# An antibody Fv against helicase IV

The target was helicase IV from Campylobacterales, possibly a single domain of it: MGRELLCNENFINEIVKASEKSSKKEQKEDFREKFKAEYRTNDGHYVRSRAELVIANWLFTEGIAYAYEKKVPIKEDVYCDFYIPKGKIYIEFWGYVDDEAYIKRKEQKIELYKKYGLNLIEIDNDKIGNLDDYLPKELLKFGVSLNL

The starting Fv, with heavy (HC) and light (LC) chains each numbered sequentially: VH: DVQLQESGPSLVKPSQTLSLTCSVTGDSSSIDLLSWIRKFPGNRLEYMGYVAYGGSAIYNPSLKSRISITRDTSKNQYYLDLNSVTTEDTATYYCANDQSGYWGQGTLVTVSA VL: DIVLTQSPATLSVTPGNSVSLSCRASQSVSLNLHWYQQKSHESPRLLIKAADELESGIPSRFSGSGSGTDFTLSINSVETEDFGMYFCQQAAGYLVTFGGGTKLEIK

The predicted pose of the binder on its target:
Amino acid sequence: MGRELLCNENFINEIVKASEKSSKKEQKEDFREKFKAEYRTNDGHYVRSRAELVIANWLFTEGIAYAYEKKVPIKEDVYCDFYIPKGKIYIEFWGYVDDEAYIKRKEQKIELYKKYGLNLIEIDNDKIGNLDDYLPKELLKFGVSLNL
Amino acid sequence: DVQLQESGPSLVKPSQTLSLTCSVTGDSSSIDLLSWIRKFPGNRLEYMGYVAYGGSAIYNPSLKSRISITRDTSKNQYYLDLNSVTTEDTATYYCANDQSGYWGQGTLVTVSA
Amino acid sequence: DIVLTQSPATLSVTPGNSVSLSCRASQSVSLNLHWYQQKSHESPRLLIKAADELESGIPSRFSGSGSGTDFTLSINSVETEDFGMYFCQQAAGYLVTFGGGTKLEIK
């Protein structure tokens, strides 16, 4: 359980992928991978952004086990932001708002979650400030209750 | 090293929009988010919100209907807009990157008729 | 919101003596509690990160302790340049919040 919260191997793989894409693609794609995981969560590991810190700490406070930056078990080489084993739930935070290339990748990623019938919870700016109201409802859709 | 500097008006009339700019110089590539914090008379600090590198923003719920924090990465500038100000918005306004401990020097904004 | 309560509001001390400043959180912030100093007409200066990690360039007479809800900033042998305001800050929750401050003044 504790090792699932520390995604060191997935973290390294993401850095390698970003580096390879950078050498072959536009400068814009480097920006997503240039920040180190320096935000310390309440459960003692590190995430890459303050938004991810807010999500991780919410999950921890509610007693929900999760893995950070887990590879999604599908053909395509895709990583989620958070994975909740209890309901096989994938969480994606959409942090870039005005990047056309990012929006296309987001849409492609959502299509992959649909294609493989995976449980997805999406969090954006409108939801991140209201997790107490939003996440319990979404988790319940996939059979995860907070009352215990 | 990174330097942050606030700029904008020092006097704003009630009901107007307070607009401030934070200019970032030095190694701006290390800034993952830019926060606005204000200090009221009486030394109370209030976190107003931030905008992250990717453009997403989080706002203090008490300001949510009135606040906008944005950025222009080509100019290395970040902006605070606070609508419909009252005298209660009189404060010293700081831009900061809390994670790194970098703060601007602050700018006093007085809201008065 | 996570409320941070600092005490005392004012602390008068003779230079050379040691003091402790308290910060209490309304709910656990784990180690996500930071200490700032602010002197008149200056910006806040980060002293202690993550409850007990002394920032580079900060004198070793400053130290922090605590976790969860109860935190302490200690200053051994207060010097004249230490007088001013001290704030705690938590960044564990959705909204970053600050304590009301402790004014450290000469006795």

All structures here, and the binding outcomes drawn from them, were computed rather than measured.

## CDR-H2 and the surrounding loops

The first variant was HC Y50N + HC Y53F + LC G93F. HC Y50 lay against target R50, HC Y53 against target F31, K34, F35 and Y96, and the LC G93 backbone hydrogen-bonded to target R50. Predicted to bind better, it became the working design. LC F93 kept that bond and added packing on target N57, HC F53 held all its partners but F31, and HC N50 only grazed target R50. Framework HC R71 gained a salt bridge to target D98. The added contacts may have outweighed those lost, though no mutation was isolated.

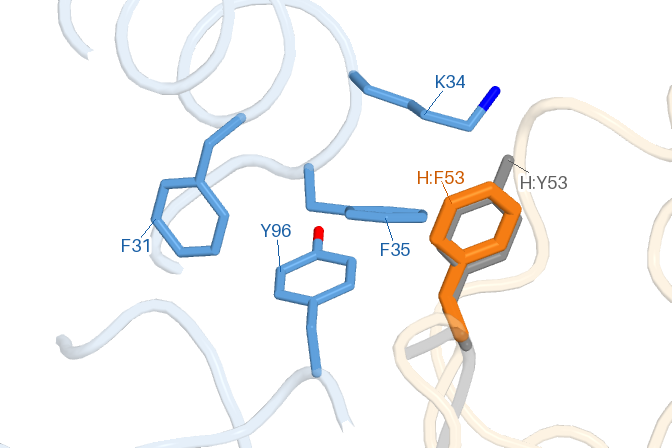
HC Y53F, with the old side chain gray, the new one orange, and target F31, K34, F35 and Y96 blue. In every panel, a dashed line is a polar contact in that particular model; the description keeps to bonds found in a majority of the models.

HC S28Y + LC A50Q changed two residues with no stable target contact. According to the model, binding increased, and both were carried forward. HC Y28 still had no partner, whereas LC Q50 reached target R40, making the longer glutamine the likelier contributor.

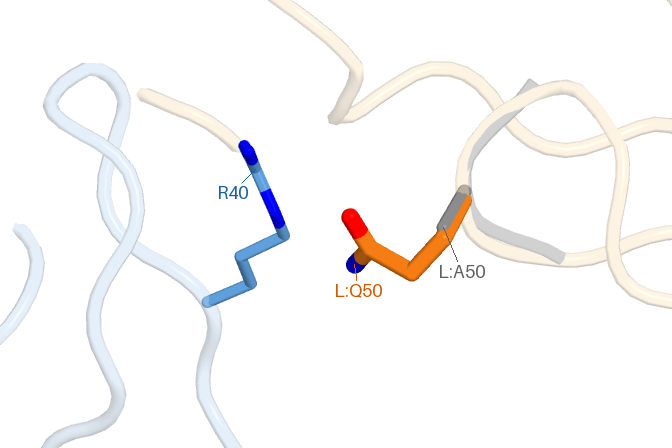
LC A50Q beside target R40.

HC F53Y + LC Q50A + LC F93G reverted side chains that touched, respectively, target F35 and Y96, R40, and N57. In the prediction it underperformed the working design. HC Y53 touched target K34 as well, but the smaller LC residues gave up their packing, and LC L31 also left target R40. That thinner light-chain coverage probably mattered.

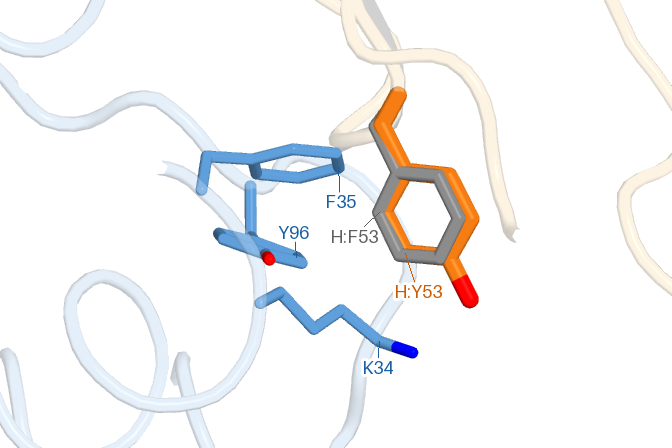
HC F53Y against target K34, F35 and Y96.

In HC S30R + HC S56I, the first serine had brushed target K34 and F35, and the second target F93, G95, V97 and N125. So edited, the binder was expected to bind more strongly, and it became the working design. HC R30 made no lasting contact, while HC I56 settled onto target F93, G95 and N125. Its branched hydrocarbon plausibly filled space that serine had left open.

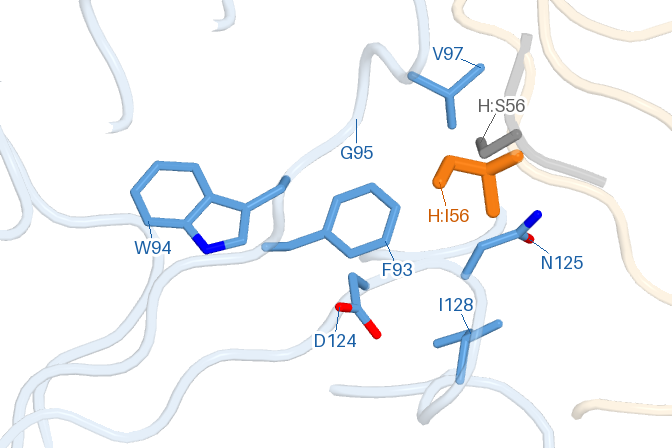
HC S56I among target F93, G95, V97 and N125.

## Target R50 and the aromatic patch

HC L33F + HC G55L + LC Y94I altered a leucine resting on target R50, a glycine skirting target G95, V97 and N125, and a tyrosine covering target V54, I128 and G129. The variant was dropped, with far worse predicted binding. No reliable bound arrangement emerged, so contacts could not explain the loss.

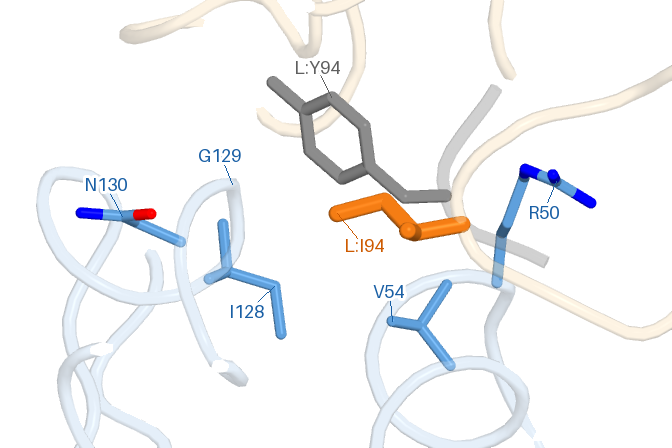
LC Y94I with target R50, V54, I128 and G129.

Before HC F53R + HC A57Y + LC A92V, the phenylalanine lay on target K34, F35 and Y96, and the alanine backbones bonded to target N125 and N57, respectively. Modelled binding decreased sharply. The binder shifted, HC R53 retained only target F35, and HC Y57 lost the bond to target N125, although LC V92 added packing on target N42. Arginine probably suited this patch of aromatic rings and lysine poorly.

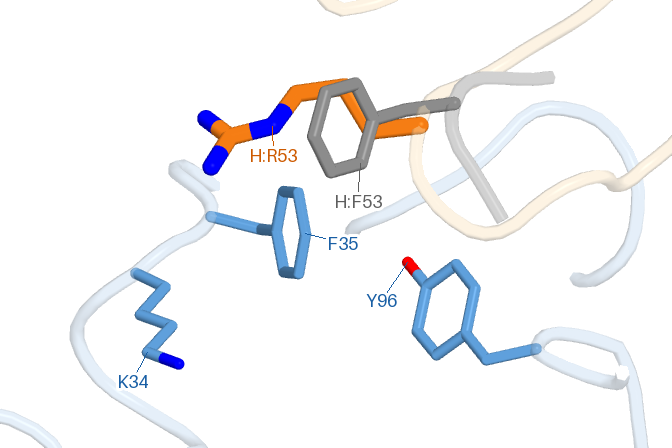
HC F53R beside target K34, F35 and Y96.

HC N50Y + LC L95D replaced two residues that only grazed target R50. The binder fell short of the working design in predicted affinity. HC Y50 packed on that arginine again, but the backbones of LC A91 and LC F93 lost their bonds to it, and LC D95 formed no salt bridge. The arginine seemed better served by backbone bonds than by a neighbouring ring or acid.

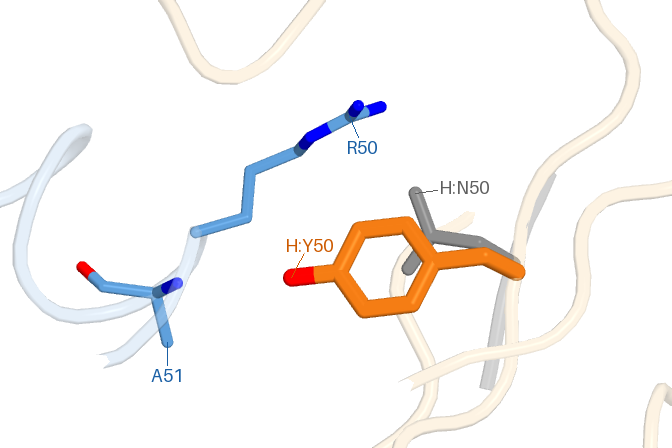
HC N50Y beside target R50 and A51.

## The CDR-H2 tip and the light-chain loops

HC F53Y + HC I56S changed the ring on target K34, F35 and Y96 and the isoleucine on target F93, G95 and N125. With these mutations, weaker binding was expected. The tyrosine kept the same partners, but the serine held only target N125, pointing to lost packing at HC 56. Elsewhere, target R40 traded its LC L31 contact for a salt bridge with LC E53.

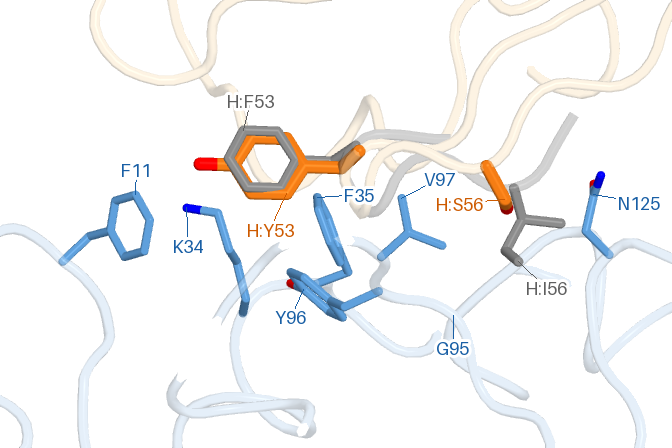
HC I56S + HC F53Y with target K34, F35, G95, Y96 and N125.

HC I56D + LC S30R replaced that same isoleucine and a serine hydrogen-bonded to the target N42 backbone. This variant was discarded, as it was predicted to bind far worse. The model found no dependable placement. Burying a carboxylate against target F93 could have been costly, as could losing the serine's bond.

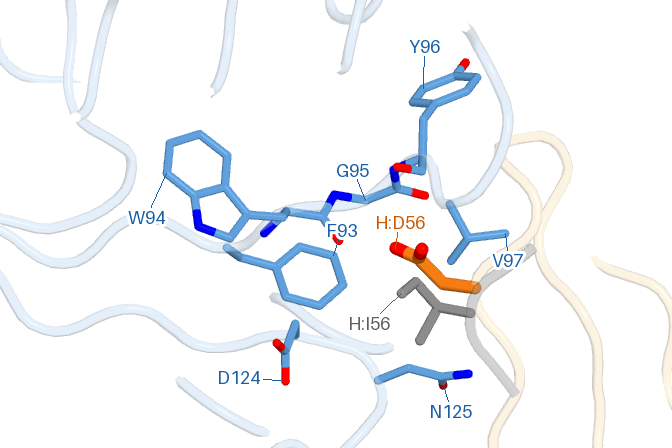
HC I56D, overlaid on the earlier design's pose, near target F93, G95 and N125.

In HC G54K + HC G55S + LC F93L, HC G54 had made a backbone-to-backbone bond with target V97, HC G55 had skimmed the same loop, and LC F93 had covered target N57. According to the model, binding dropped steeply. HC K54 lay on target Y96 instead, and the V97 bond, the N57 packing and the HC R71 salt bridge disappeared. The glycines may have allowed a backbone shape that side chains disfavored.

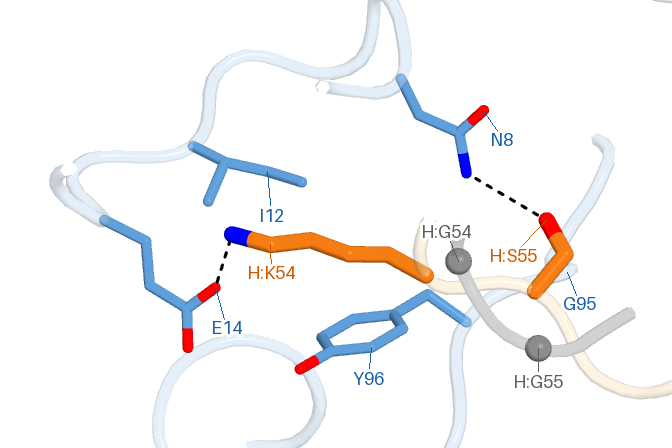
HC G54K + HC G55S near target G95 and Y96, with the old binder overlaid on the new pose.

HC I56Y + LC Y94R + LC L95V changed the isoleucine on target F93, G95 and N125, the tyrosine on target V54, I128 and G129, and a leucine brushing target R50. Its computed binding trailed the working design's. HC Y56 kept its partners and added packing and a hydrogen bond with target A51, but LC R94 lost target I128. Putting a charge on that hydrophobic surface may have outweighed any gain.

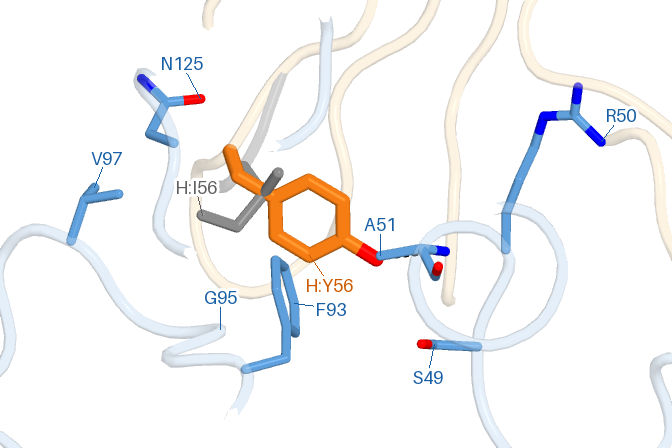
HC I56Y among target A51, F93, G95 and N125.

LC S30K + LC Y94L replaced the serine bonded to target N42 and the tyrosine over target V54, I128 and G129. Edited this way, the binder was predicted to bind much less strongly. Its placement was too uncertain to show which mutation was responsible.

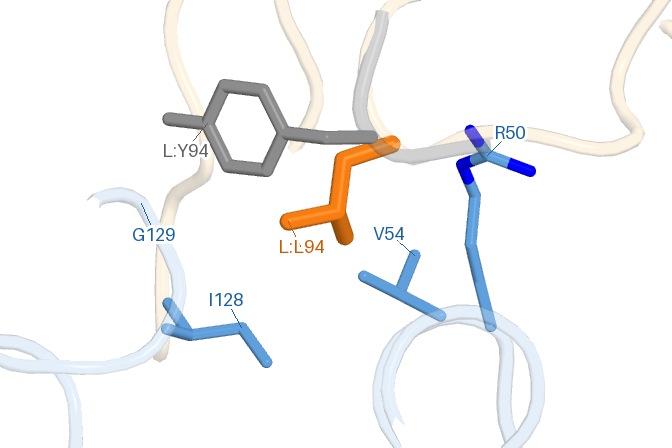
LC Y94L, overlaid on the earlier design's pose, with target R50, V54, I128 and G129.

HC G54F + LC N32L + LC Y94F altered the glycine bonded to target V97, an asparagine lightly touching target R40 and L53, and the same tyrosine. The variant was set aside, with far poorer predicted binding. Without a trustworthy complex, the missing tyrosine hydroxyl could not be separated from the other changes.

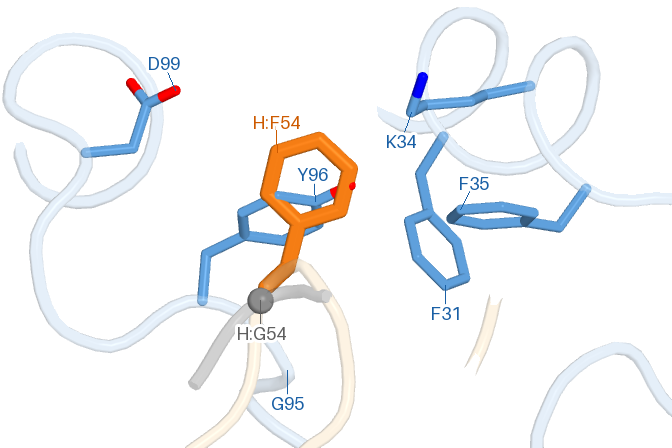
HC G54F, overlaid on the earlier design's pose, near target F31, F35, G95 and Y96.

HC I56S + LC N32Y shortened the side chain on target F93, G95 and N125 and enlarged the one beside target R40 and L53. The model indicated a large decrease in binding and gave no clear docking. HC S56 had been compatible with a defined complex before, which cast suspicion on the bulk of LC Y32.

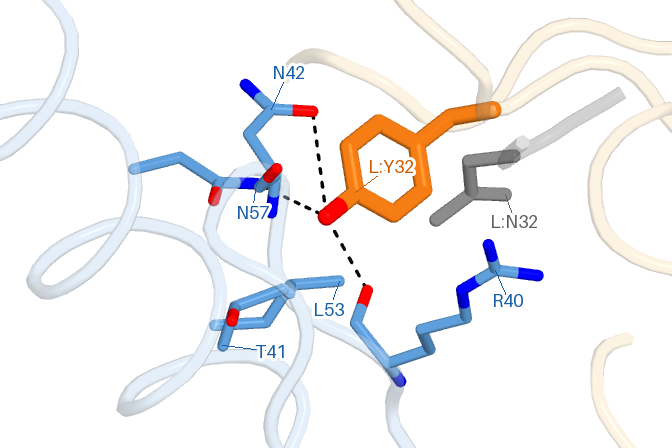
LC N32Y near target R40, N42, L53 and N57.

HC G54R + LC L31I replaced the glycine bonded to target V97 and a leucine resting on target R40. In the prediction it fell far below the working design, and no convincing complex formed. Every replacement of HC G54 had accompanied a large loss, suggesting a need for glycine, although none was tested alone.

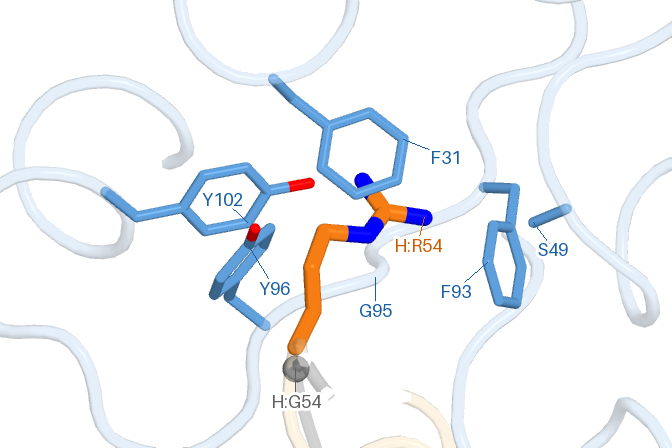
HC G54R, overlaid on the earlier design's pose, near target F93, G95 and Y96.

## The flanks of CDR-H2

In HC S29G + HC G55N, the serine had made glancing contact with target K34 and F35, and the glycine with target G95, V97 and N125. The edited binder was expected to bind less strongly. HC N55 took over target Y96 from HC F53, while HC G54 lost its bond to target V97 and HC I56 left target N125. The new side chain apparently unsettled its neighbours.

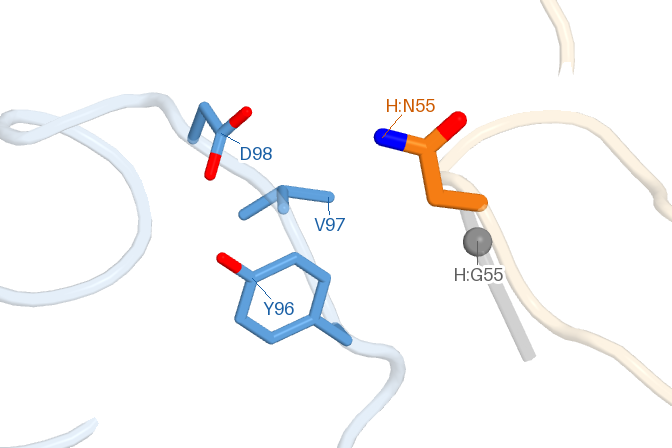
HC G55N beside target Y96, V97 and D98.

HC I58F + LC A91P changed an isoleucine just reaching target I128 and an alanine whose backbone bonded to target R50. This variant was dropped, with worse predicted binding. Yet HC F58 packed against target R50, A51, V54 and I128, and LC P91 kept the bond. The contacts did not explain the result, though proline strain or crowding was conceivable.

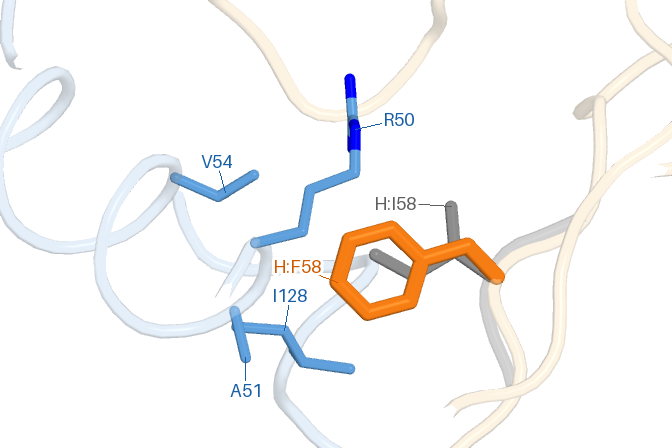
HC I58F among target R50, A51, V54 and I128.

## The whole interface

The best design carried HC S28Y + HC S30R + HC Y50N + HC Y53F + HC S56I + LC A50Q + LC G93F and was predicted to bind far better than the start: VH: DVQLQESGPSLVKPSQTLSLTCSVTGDYSRIDLLSWIRKFPGNRLEYMGNVAFGGIAIYNPSLKSRISITRDTSKNQYYLDLNSVTTEDTATYYCANDQSGYWGQGTLVTVSA VL: DIVLTQSPATLSVTPGNSVSLSCRASQSVSLNLHWYQQKSHESPRLLIKQADELESGIPSRFSGSGSGTDFTLSINSVETEDFGMYFCQQAAFYLVTFGGGTKLEIK

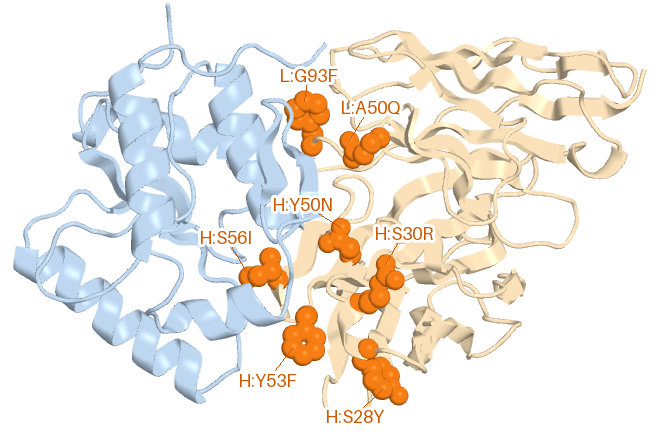
The final complex, with the target pale blue, the binder pale orange, and side chains that differ from the start as orange spheres.

On the heavy chain, the predictions favored two hydrophobic side chains flanking a glycine pair: HC F53 on target K34, F35 and Y96, and HC I56 on target F93, G95 and N125. Keeping HC G54 and HC G55 went with an intact backbone bond to target V97. HC D32 bonded to target Y39, HC L33 lay on target R50, and HC R71 paired with target D98.

On the light chain, they favored backbone bonds from LC A91, LC F93 and LC Y94 to target R50, with the phenylalanine ring on target N57 and the tyrosine over target V54, I128 and G129. Small, polar LC S30 suited target N42, while LC L31 and LC Q50 were long enough to reach target R40.

The predictions disfavored side chains at HC 54 and 55, charge at HC 53, HC 56 or LC 94, long basic residues at LC 30, and hydrophobic bulk at LC 32. Because mutations came in groups, these preferences remained inferences. Added packing tended to pay off only when the existing backbone bonds survived.